# Fitting a minibinder to the chromophore lyase CpcS/CpeS

The starting design is a 69-residue minibinder that lays its second helix and the following loop against the strands of the chromophore lyase CpcS/CpeS from Nostocales.

Target sequence: MNIQEFFELSAGKWFSHRTSHHHTFKQSEDGKSTIIIENLTKEHPEVIRLCQKYDIAPQLALCGAKVSWDNVMELSKAKRQANKLFVVIPDENHPQTGKLIEETNATEQTPVIGKYELGSDEAFTITIEQETITLEERLWFASPNLRMRVSVIKCPNGFSMSSFSSEIRMGGTAPAKTSEAANTAAN

Starting binder: MRKRLSFEEAIELMKERGIDPNSPDAVAFLVLYGYFYTGKPIVVDFDDLENPTPESLEKVYEKIIKQME

Folding the sequences together gives this model.
């Protein structure tokens, strides 16, 4: 599986079960959400905007995606919808590695630039380093309709938090027009 | 050192955690079990995720056990 195929398979609506472990107090938390992933072509206005915000030439982008959490199917009183826009910037001549630039909730002014690698094991790994904190996240498809996500936060003082998510596709595999046709659709 | 679960033990553990053994969450549980045991991304060949049966879930378990060897 190449990087483009990985993102094409990611598109759609997913039901997520997340368990987080806070190692400081030996506590676990469970959460459920609905995730909607919409792929964006490199020509999409939001992809271009995010590239320009970080002084990156838009033609270097492979693609982007808009991710939103839909809490309508959860116990969602205090939980609000969140969204994220990200853009994939492959390394020159090595598309399996590169940068991932992200923006959460549009109003946040945090320059988040991560590194990605799609390994030979077909796991997508994201690493974000900010000062003394490292976030590592690993995603893979256990099957076309089941995506796994494992996240670890590490601090120099020994604090760590782990989370484990299963993401189950709702309504089966997305039609081809949601992946490839969306890249050619008028935006 | 790592605890291996029989299929029956895995089903009992799912029930203890409120996971319906006839749901897609049961497949996810088995994949995570294999991942924690091996440290490897576990892949299964499973097309009927929406309506797993005891028979199809056992086949998933067997595929995961093979990846643990």
């Amino acid at each position: 599986m190449n990087i483009q195929e990985f993102f094409e398979l990611s598109a759609g609506k997913w039901f997520s079960h997340r368990t987080s472990h806070h190692h400081t107090f030996k506590q676990s938390e469970d959460g459920k959400s609905t995730i909607i992933i919409e792929n964006l072509t490199k020509e999409h206005p939001e992809v271009i905007r995010l590239c320009q915000k970080y002084d990156i030439a838009p033609q270097l982008a492979l693609c982007g995606a808009k991710v939103s959490w839909d809490n309508v199917m959860e116990l969602s009183k205090a939980k609000r919808q969140a969204n994220k826009l990200f853009v994939v910037i492959p390394d020159e001549n090595h598309p399996q590695t590169g940068k991932l630039i992200e923006e959460t909730n549009a109003t946040e002014q945090t320059p988040v630039i991560g590194k990605y690698e799609l390994g030979s094991d077909e796991a997508f790994t994201i690493t974000i380093e900010q000062e003394t904190i490292t976030l590592e996240e690993r995603l893979w498809f256990a099957s076309p309709n089941l995506r796994m996500r494992v996240s670890v936060i590490k601090c120099p003082n020994g604090f760590s938090m782990s989370s484990f998510s299963s993401e189950i596709r709702m309504g089966g595999t997305a039609p081809a027009k949601t992946s490839e046709a969306a890249n050619t659709a008028a935006n | 050192m790592r605890k291996r679960l029989s299929f029956e033990e895995a089903i009992e553990l799912m029930k203890e955690r409120g996971i319906d053994p006839n749901s897609p969450d049961a497949v996810a549980f088995l994949v995570l079990y294999g991942y924690f045991y091996t440290g490897k991304p576990i892949v299964v060949d499973f097309d009927d995720l929406e309506n797993p049966t005891p028979e199809s879930l056992e086949k998933v378990y067997e595929k995961i056990i093979k990846q643990m060897e």

On the helix, binder Ala28, Val31, Leu32, Tyr35 and Phe36 cover a hydrophobic patch that includes target Trp140, Leu146, Met148, Val150 and Phe164. In the loop, binder Ile42 and Val44 make backbone hydrogen bonds to target Trp140 and Ala142. All structures and outcomes here are computed, and none is confirmed by experiment.

## 1. D25Q/Y35L

Binder Asp25 hydrogen-bonds to target His17, and binder Tyr35 rests on target Trp140 and Val150. Does D25Q/Y35L hurt or help predicted binding?

It hurts. The binder can no longer be placed with confidence. Losing the aromatic ring may matter, but either edit could be responsible.

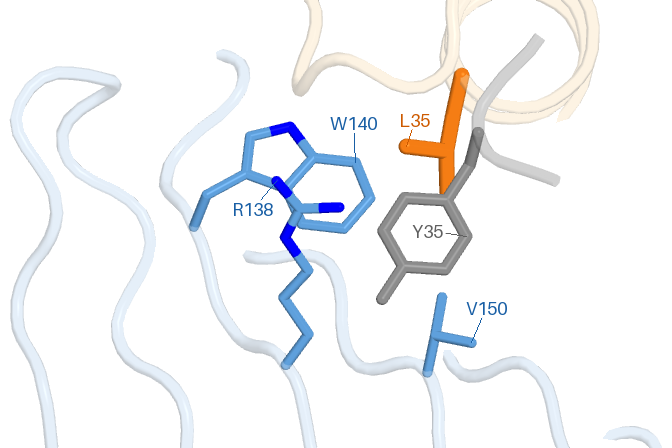
Y35L, with the old side chain gray, the new one orange, and target Arg138, Trp140 and Val150 blue. The close-ups each come from a single predicted structure, whose polar contacts are dashed; the text goes by what most predictions agree on, which may be fewer bonds.

## 2. P41R

Binder Pro41, in the loop, sits against target Asp121, Arg138 and Trp140. Does P41R bring a gain, a loss, or no real change in modelled binding?

A loss, and no reliable pose emerges. Proline may hold the loop in shape, whereas arginine is flexible and could repel target Arg138.

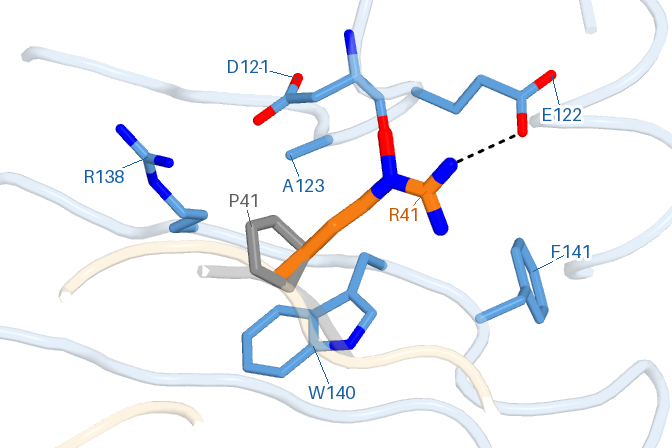
P41R beside target Asp121, Arg138 and Trp140.

## 3. E50R

Binder Glu50, in the loop, only grazes target Gly171 and Gly172. Does E50R give better predicted affinity than the best design so far?

No, about equal affinity. The arginine just brushes target Arg169, while binder Ala28 and Leu49 lose contact with target Leu146 and Asn145, respectively. The position seems too peripheral for its charge to matter.

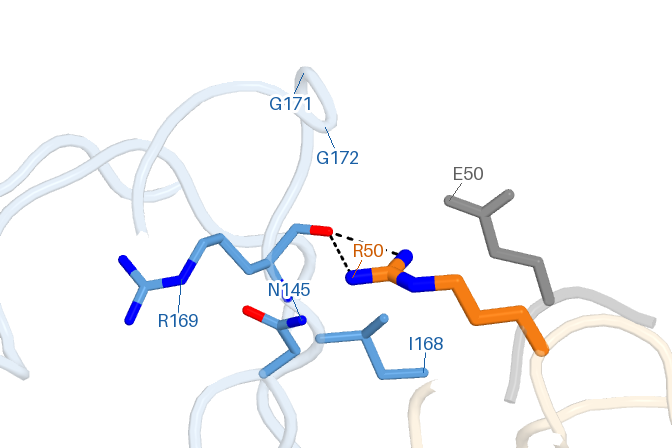
E50R near target Arg169, Gly171 and Gly172.

## 4. V27L/E50Q

Binder Val27, on the second helix, scarcely reaches target Leu146, and binder Glu50 skims target Gly171 and Gly172. With V27L/E50Q, does computed binding go down?

No, it holds steady. The leucine now settles against target Leu146 and the glutamine grazes target Arg169, apparently adding little. The starting design stays.

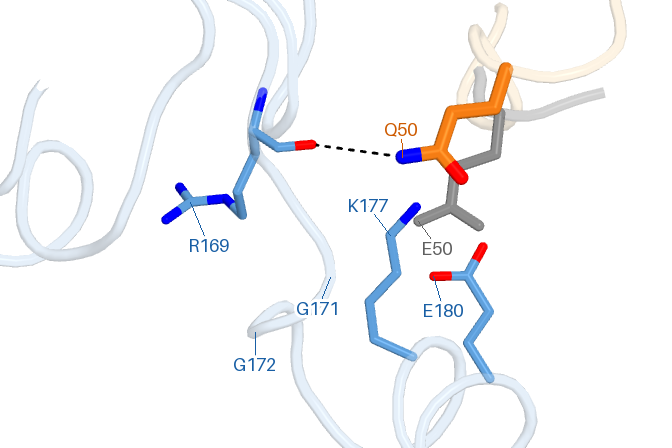
E50Q near target Arg169, Gly171 and Gly172.

## 5. D25R/V43K

Binder Asp25 hydrogen-bonds to target His17, while binder Val43, in the loop, lightly touches target Phe141 and Ala142. Is D25R/V43K expected to hurt or help binding?

It helps greatly, and both edits are carried forward. Binder Arg25 keeps the hydrogen bond and also leans on target His17. Binder Lys43 forms a salt bridge with target Glu122 and lies against target Ala142. Elsewhere, binder Arg17 engages target Thr19 and Asp30. Better charge pairing is a plausible cause, though neither edit can be credited alone.

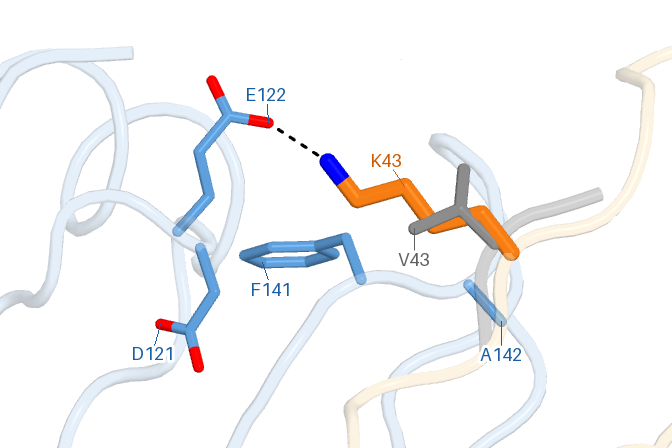
V43K beside target Glu122, Phe141 and Ala142.

## 6. A28S/Y35W

Binder Ala28 touches target Leu146, and binder Tyr35 covers target Trp140 and Val150. Say we introduce A28S/Y35W: gain, loss, or no real change in predicted binding?

A large loss. The serine makes only glancing contacts. The tryptophan keeps the tyrosine's partners and adds target Phe164, which binder Phe36 loses, and binder Arg17 disengages. A polar serine may suit this hydrophobic patch poorly, but the two effects are not separated.

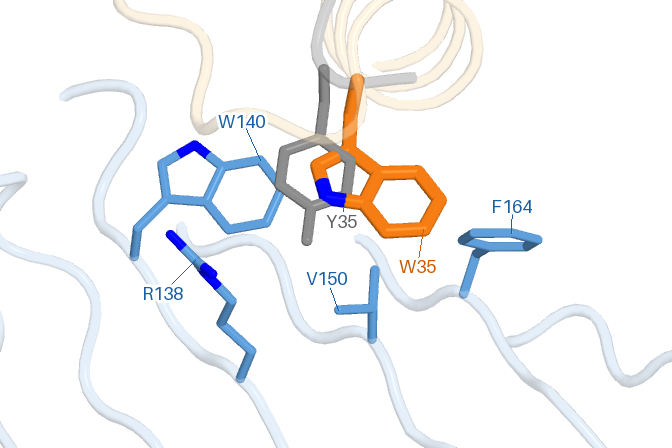
Y35W among target Trp140, Val150 and Phe164.

## 7. K43Q/F46L

Binder Lys43 pairs with target Glu122, and binder Phe46, also in the loop, rests on target Pro144. Does K43Q/F46L improve modelled affinity over the best design so far?

No, it is poorer. The salt bridge becomes a hydrogen bond, the leucine shifts to target Asn145, and binder Arg17 and Gly39 lose their bonds to the target. The missing charge may contribute, as may the leucine.

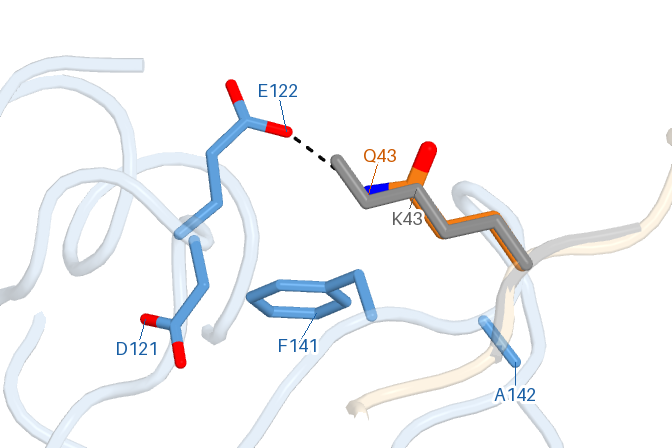
K43Q beside target Glu122 and Ala142.

## 8. Y35Q

Binder Tyr35 lies across target Trp140 and Val150. With Y35Q alone, does predicted binding go down?

Yes, it drops sharply, and the binder's placement becomes uncertain. This hydrophobic surface probably needs a broad ring, which glutamine cannot supply.

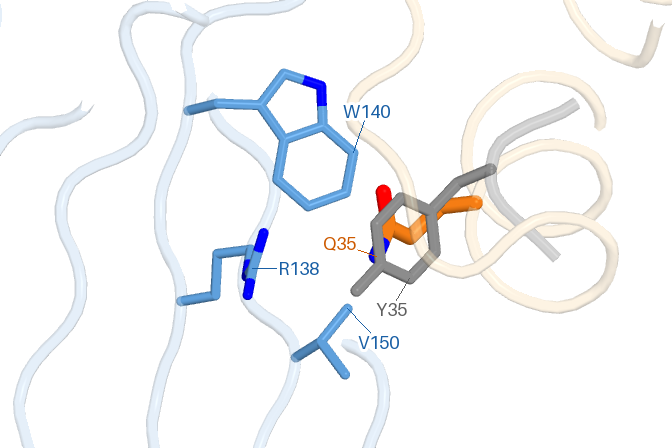
Y35Q beside target Arg138, Trp140 and Val150.

## 9. R17Y

From the first helix, binder Arg17 hydrogen-bonds to target Thr19 and forms a salt bridge with target Asp30. Does R17Y hurt or help computed binding?

It hurts. The uncharged tyrosine finds no lasting partner, so the cost probably comes from giving up those bonds with nothing in return.

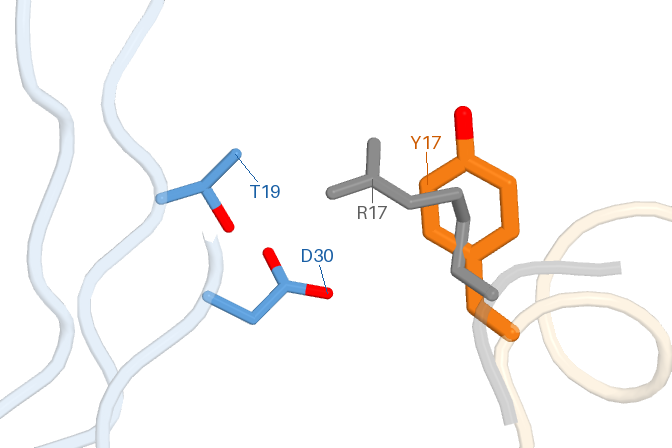
R17Y near target Thr19 and Asp30.

## 10. F36Y/L49Y

Binder Phe36 meets target Phe164, and binder Leu49, in the loop, meets target Asn145 and Leu146. Is F36Y/L49Y a gain, a loss, or no real change in predicted binding?

A loss. Binder Tyr36 holds no stable contact, and binder Tyr49 lies on target Leu146 and Ile168. Binder Tyr35 and Phe46 gain contacts, while binder Arg17 and Ala28 lose theirs. The added hydroxyls or bulk may disturb the fit at either site.

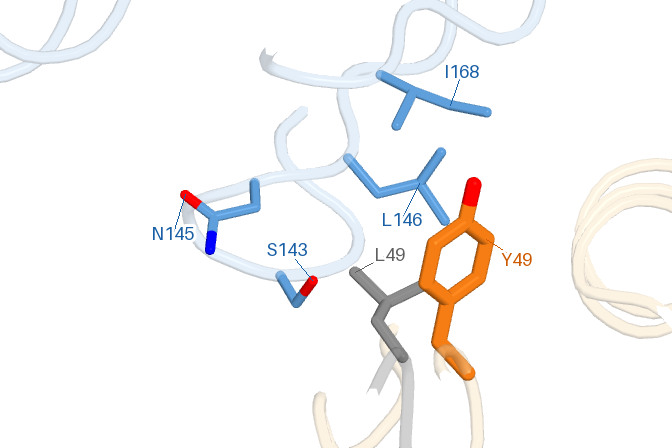
L49Y beside target Asn145, Leu146 and Ile168.

## 11. L32F/Y35W

Binder Leu32 sits on target Met148 and Phe164, and binder Tyr35 on target Trp140 and Val150. Does L32F/Y35W give better expected affinity than the best design so far?

No, about equal affinity, so neither edit is kept. Both rings retain the old contacts, with phenylalanine adding target Ser165 and Ser166 and tryptophan adding target Phe164. Tryptophan is tolerated here, which casts suspicion on A28S in design 6 without proving it responsible.

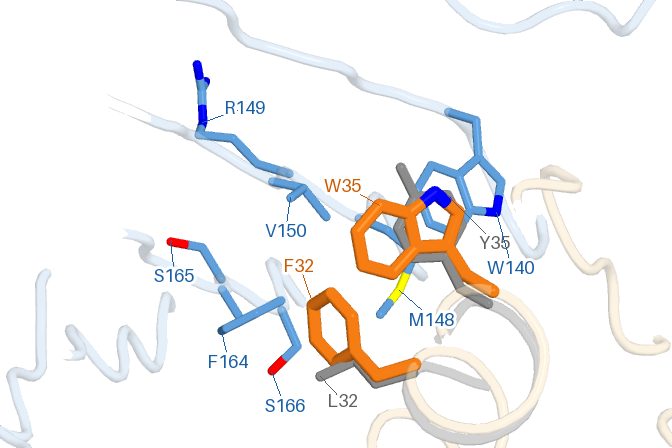
L32F/Y35W against target Trp140, Met148, Val150 and Phe164.

## 12. F46D

Binder Phe46 leans on Pro144 in a target loop. If we introduce F46D, does modelled binding go down?

No, it goes up substantially, and F46D is carried forward. The aspartate still touches target Pro144 and hydrogen-bonds to target Ser143 and Asn145, including the latter's backbone. A small carboxylate likely suits these hydrogen-bond donors better than a nonpolar ring. Binder Tyr35 also reaches target Arg138, although binder Arg17 and Gly39 lose their bonds to the target.

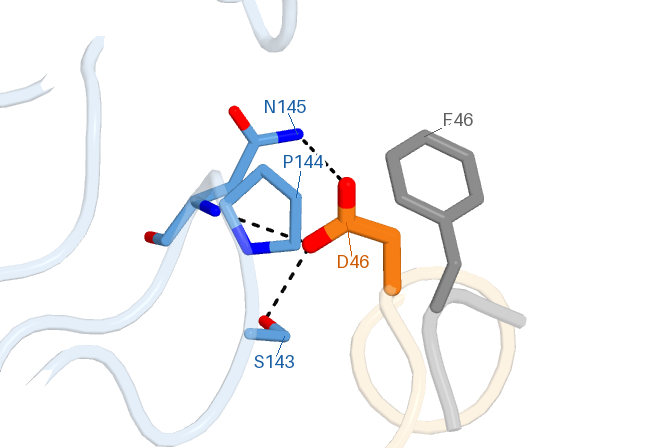
F46D beside target Ser143, Pro144 and Asn145.

## 13. V31I/L49I

Binder Val31 contacts target Trp140, Ala142 and Met148, and binder Leu49 contacts target Asn145 and Leu146. Does V31I/L49I hurt or help predicted binding?

Neither, and the edits are dropped. The isoleucines keep all those partners except target Ala142, with small gains and losses elsewhere. Similar aliphatic side chains seem to serve about equally.

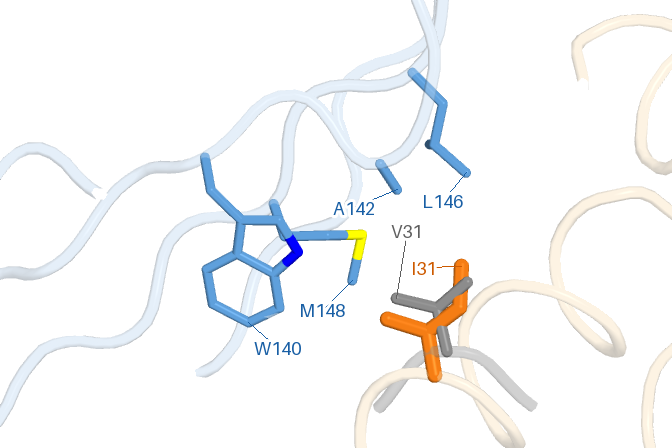
V31I among target Trp140, Ala142 and Met148.

## 14. E16R/F29L

Binder Glu16 and Phe29, on the first and second helices, have no consistent target contact. Does E16R/F29L bring a gain, a loss, or no real change in computed binding?

A loss. Neither new residue engages the target. Binder Arg17 regains target Asp30 and binder Lys43 leaves target Ala142, but these contacts do not clearly explain the result.

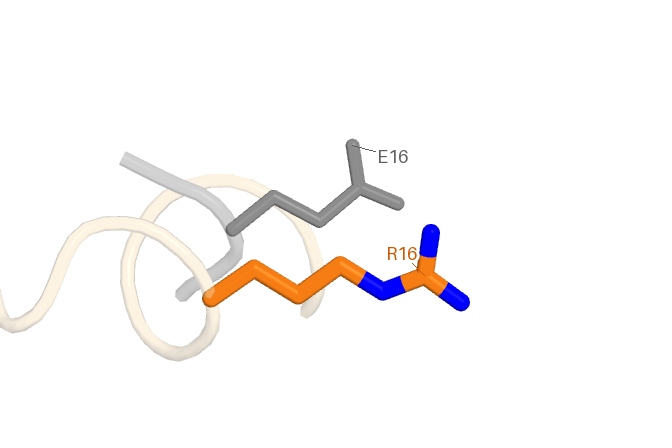
E16R, with no target residue close enough to draw.

## 15. D45S

Binder Asp45, in the loop, just brushes target Ser143. Does D45S give better predicted affinity than the best design so far?

No, about equal affinity, so the aspartate stays. The serine grazes target Ala142 and Ser143, and binder Gly39 recovers a backbone hydrogen bond to target Arg138. Neither side chain appears to contribute much.

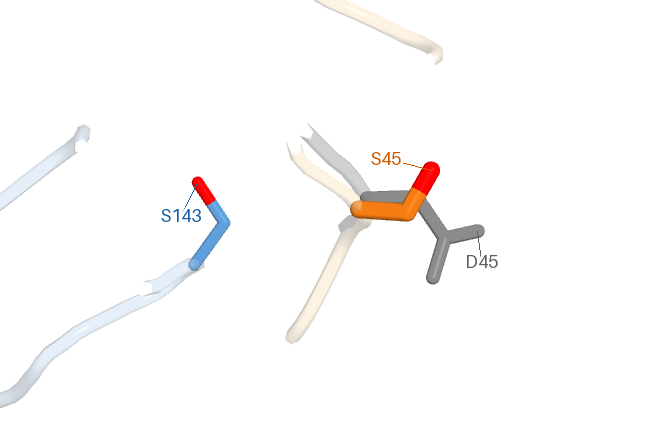
D45S near target Ser143.

## 16. L13E

Binder Leu13, on the first helix, makes no lasting target contact. With L13E, does modelled binding go down?

No, it holds steady, and the edit is not kept. The glutamate finds no partner either, presumably because the position lies outside the interface.

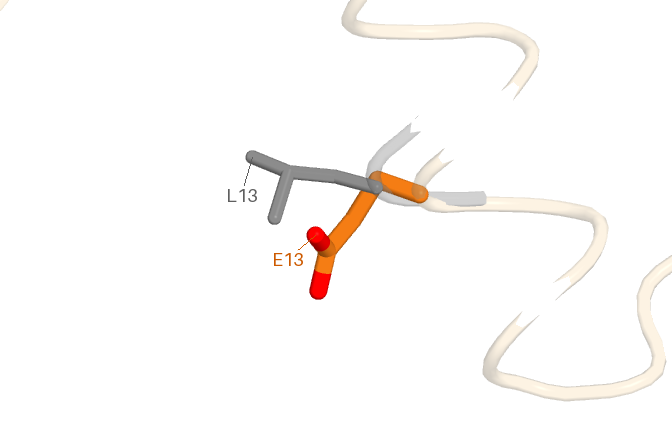
L13E, with no target residue near enough to show.

## What the target wants

The best design overall carries D25R/V43K/F46D. Its interface is modelled with confidence, and it is predicted to bind far better than the start.

Final binder: MRKRLSFEEAIELMKERGIDPNSPRAVAFLVLYGYFYTGKPIKVDDDDLENPTPESLEKVYEKIIKQME

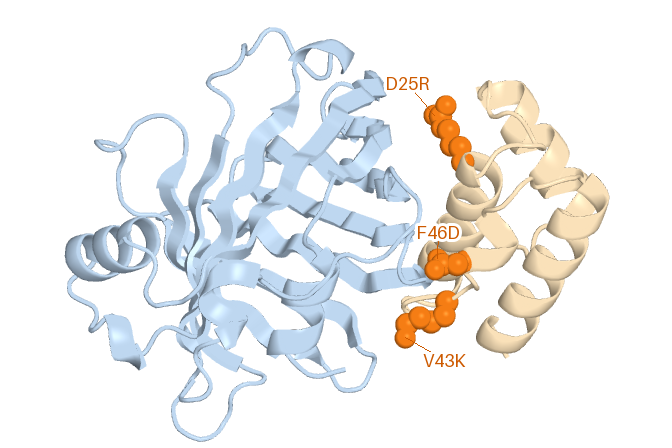
The final complex, with the target pale blue, the binder pale orange and the D25R/V43K/F46D side chains as orange spheres.

The predictions favor a hydrophobic helix face over target Trp140, Leu146, Met148, Val150 and Phe164. On the binder, that means small Ala28, aliphatic Val31, leucine or possibly phenylalanine at 32, Phe36, and especially an aromatic ring at 35. In the loop, they favor binder Pro41, the backbone hydrogen bonds at 42 and 44, and an aliphatic residue at 49.

Around that core, they favor matched polar groups. The clearest is binder Asp46, facing target Ser143 and Asn145. Binder Lys43 at target Glu122 and binder Arg25 at target His17 are supported as a pair.

The single edits to avoid are Y35Q, P41R and, at least while binder Arg17 engages the target, R17Y. Edits such as Y35L, A28S, K43Q, F36Y, L49Y, E16R and F29L are suspect, but lower predicted binding only as tested in pairs. The edits tried at binder positions 13, 27, 45 and 50 make little predicted difference.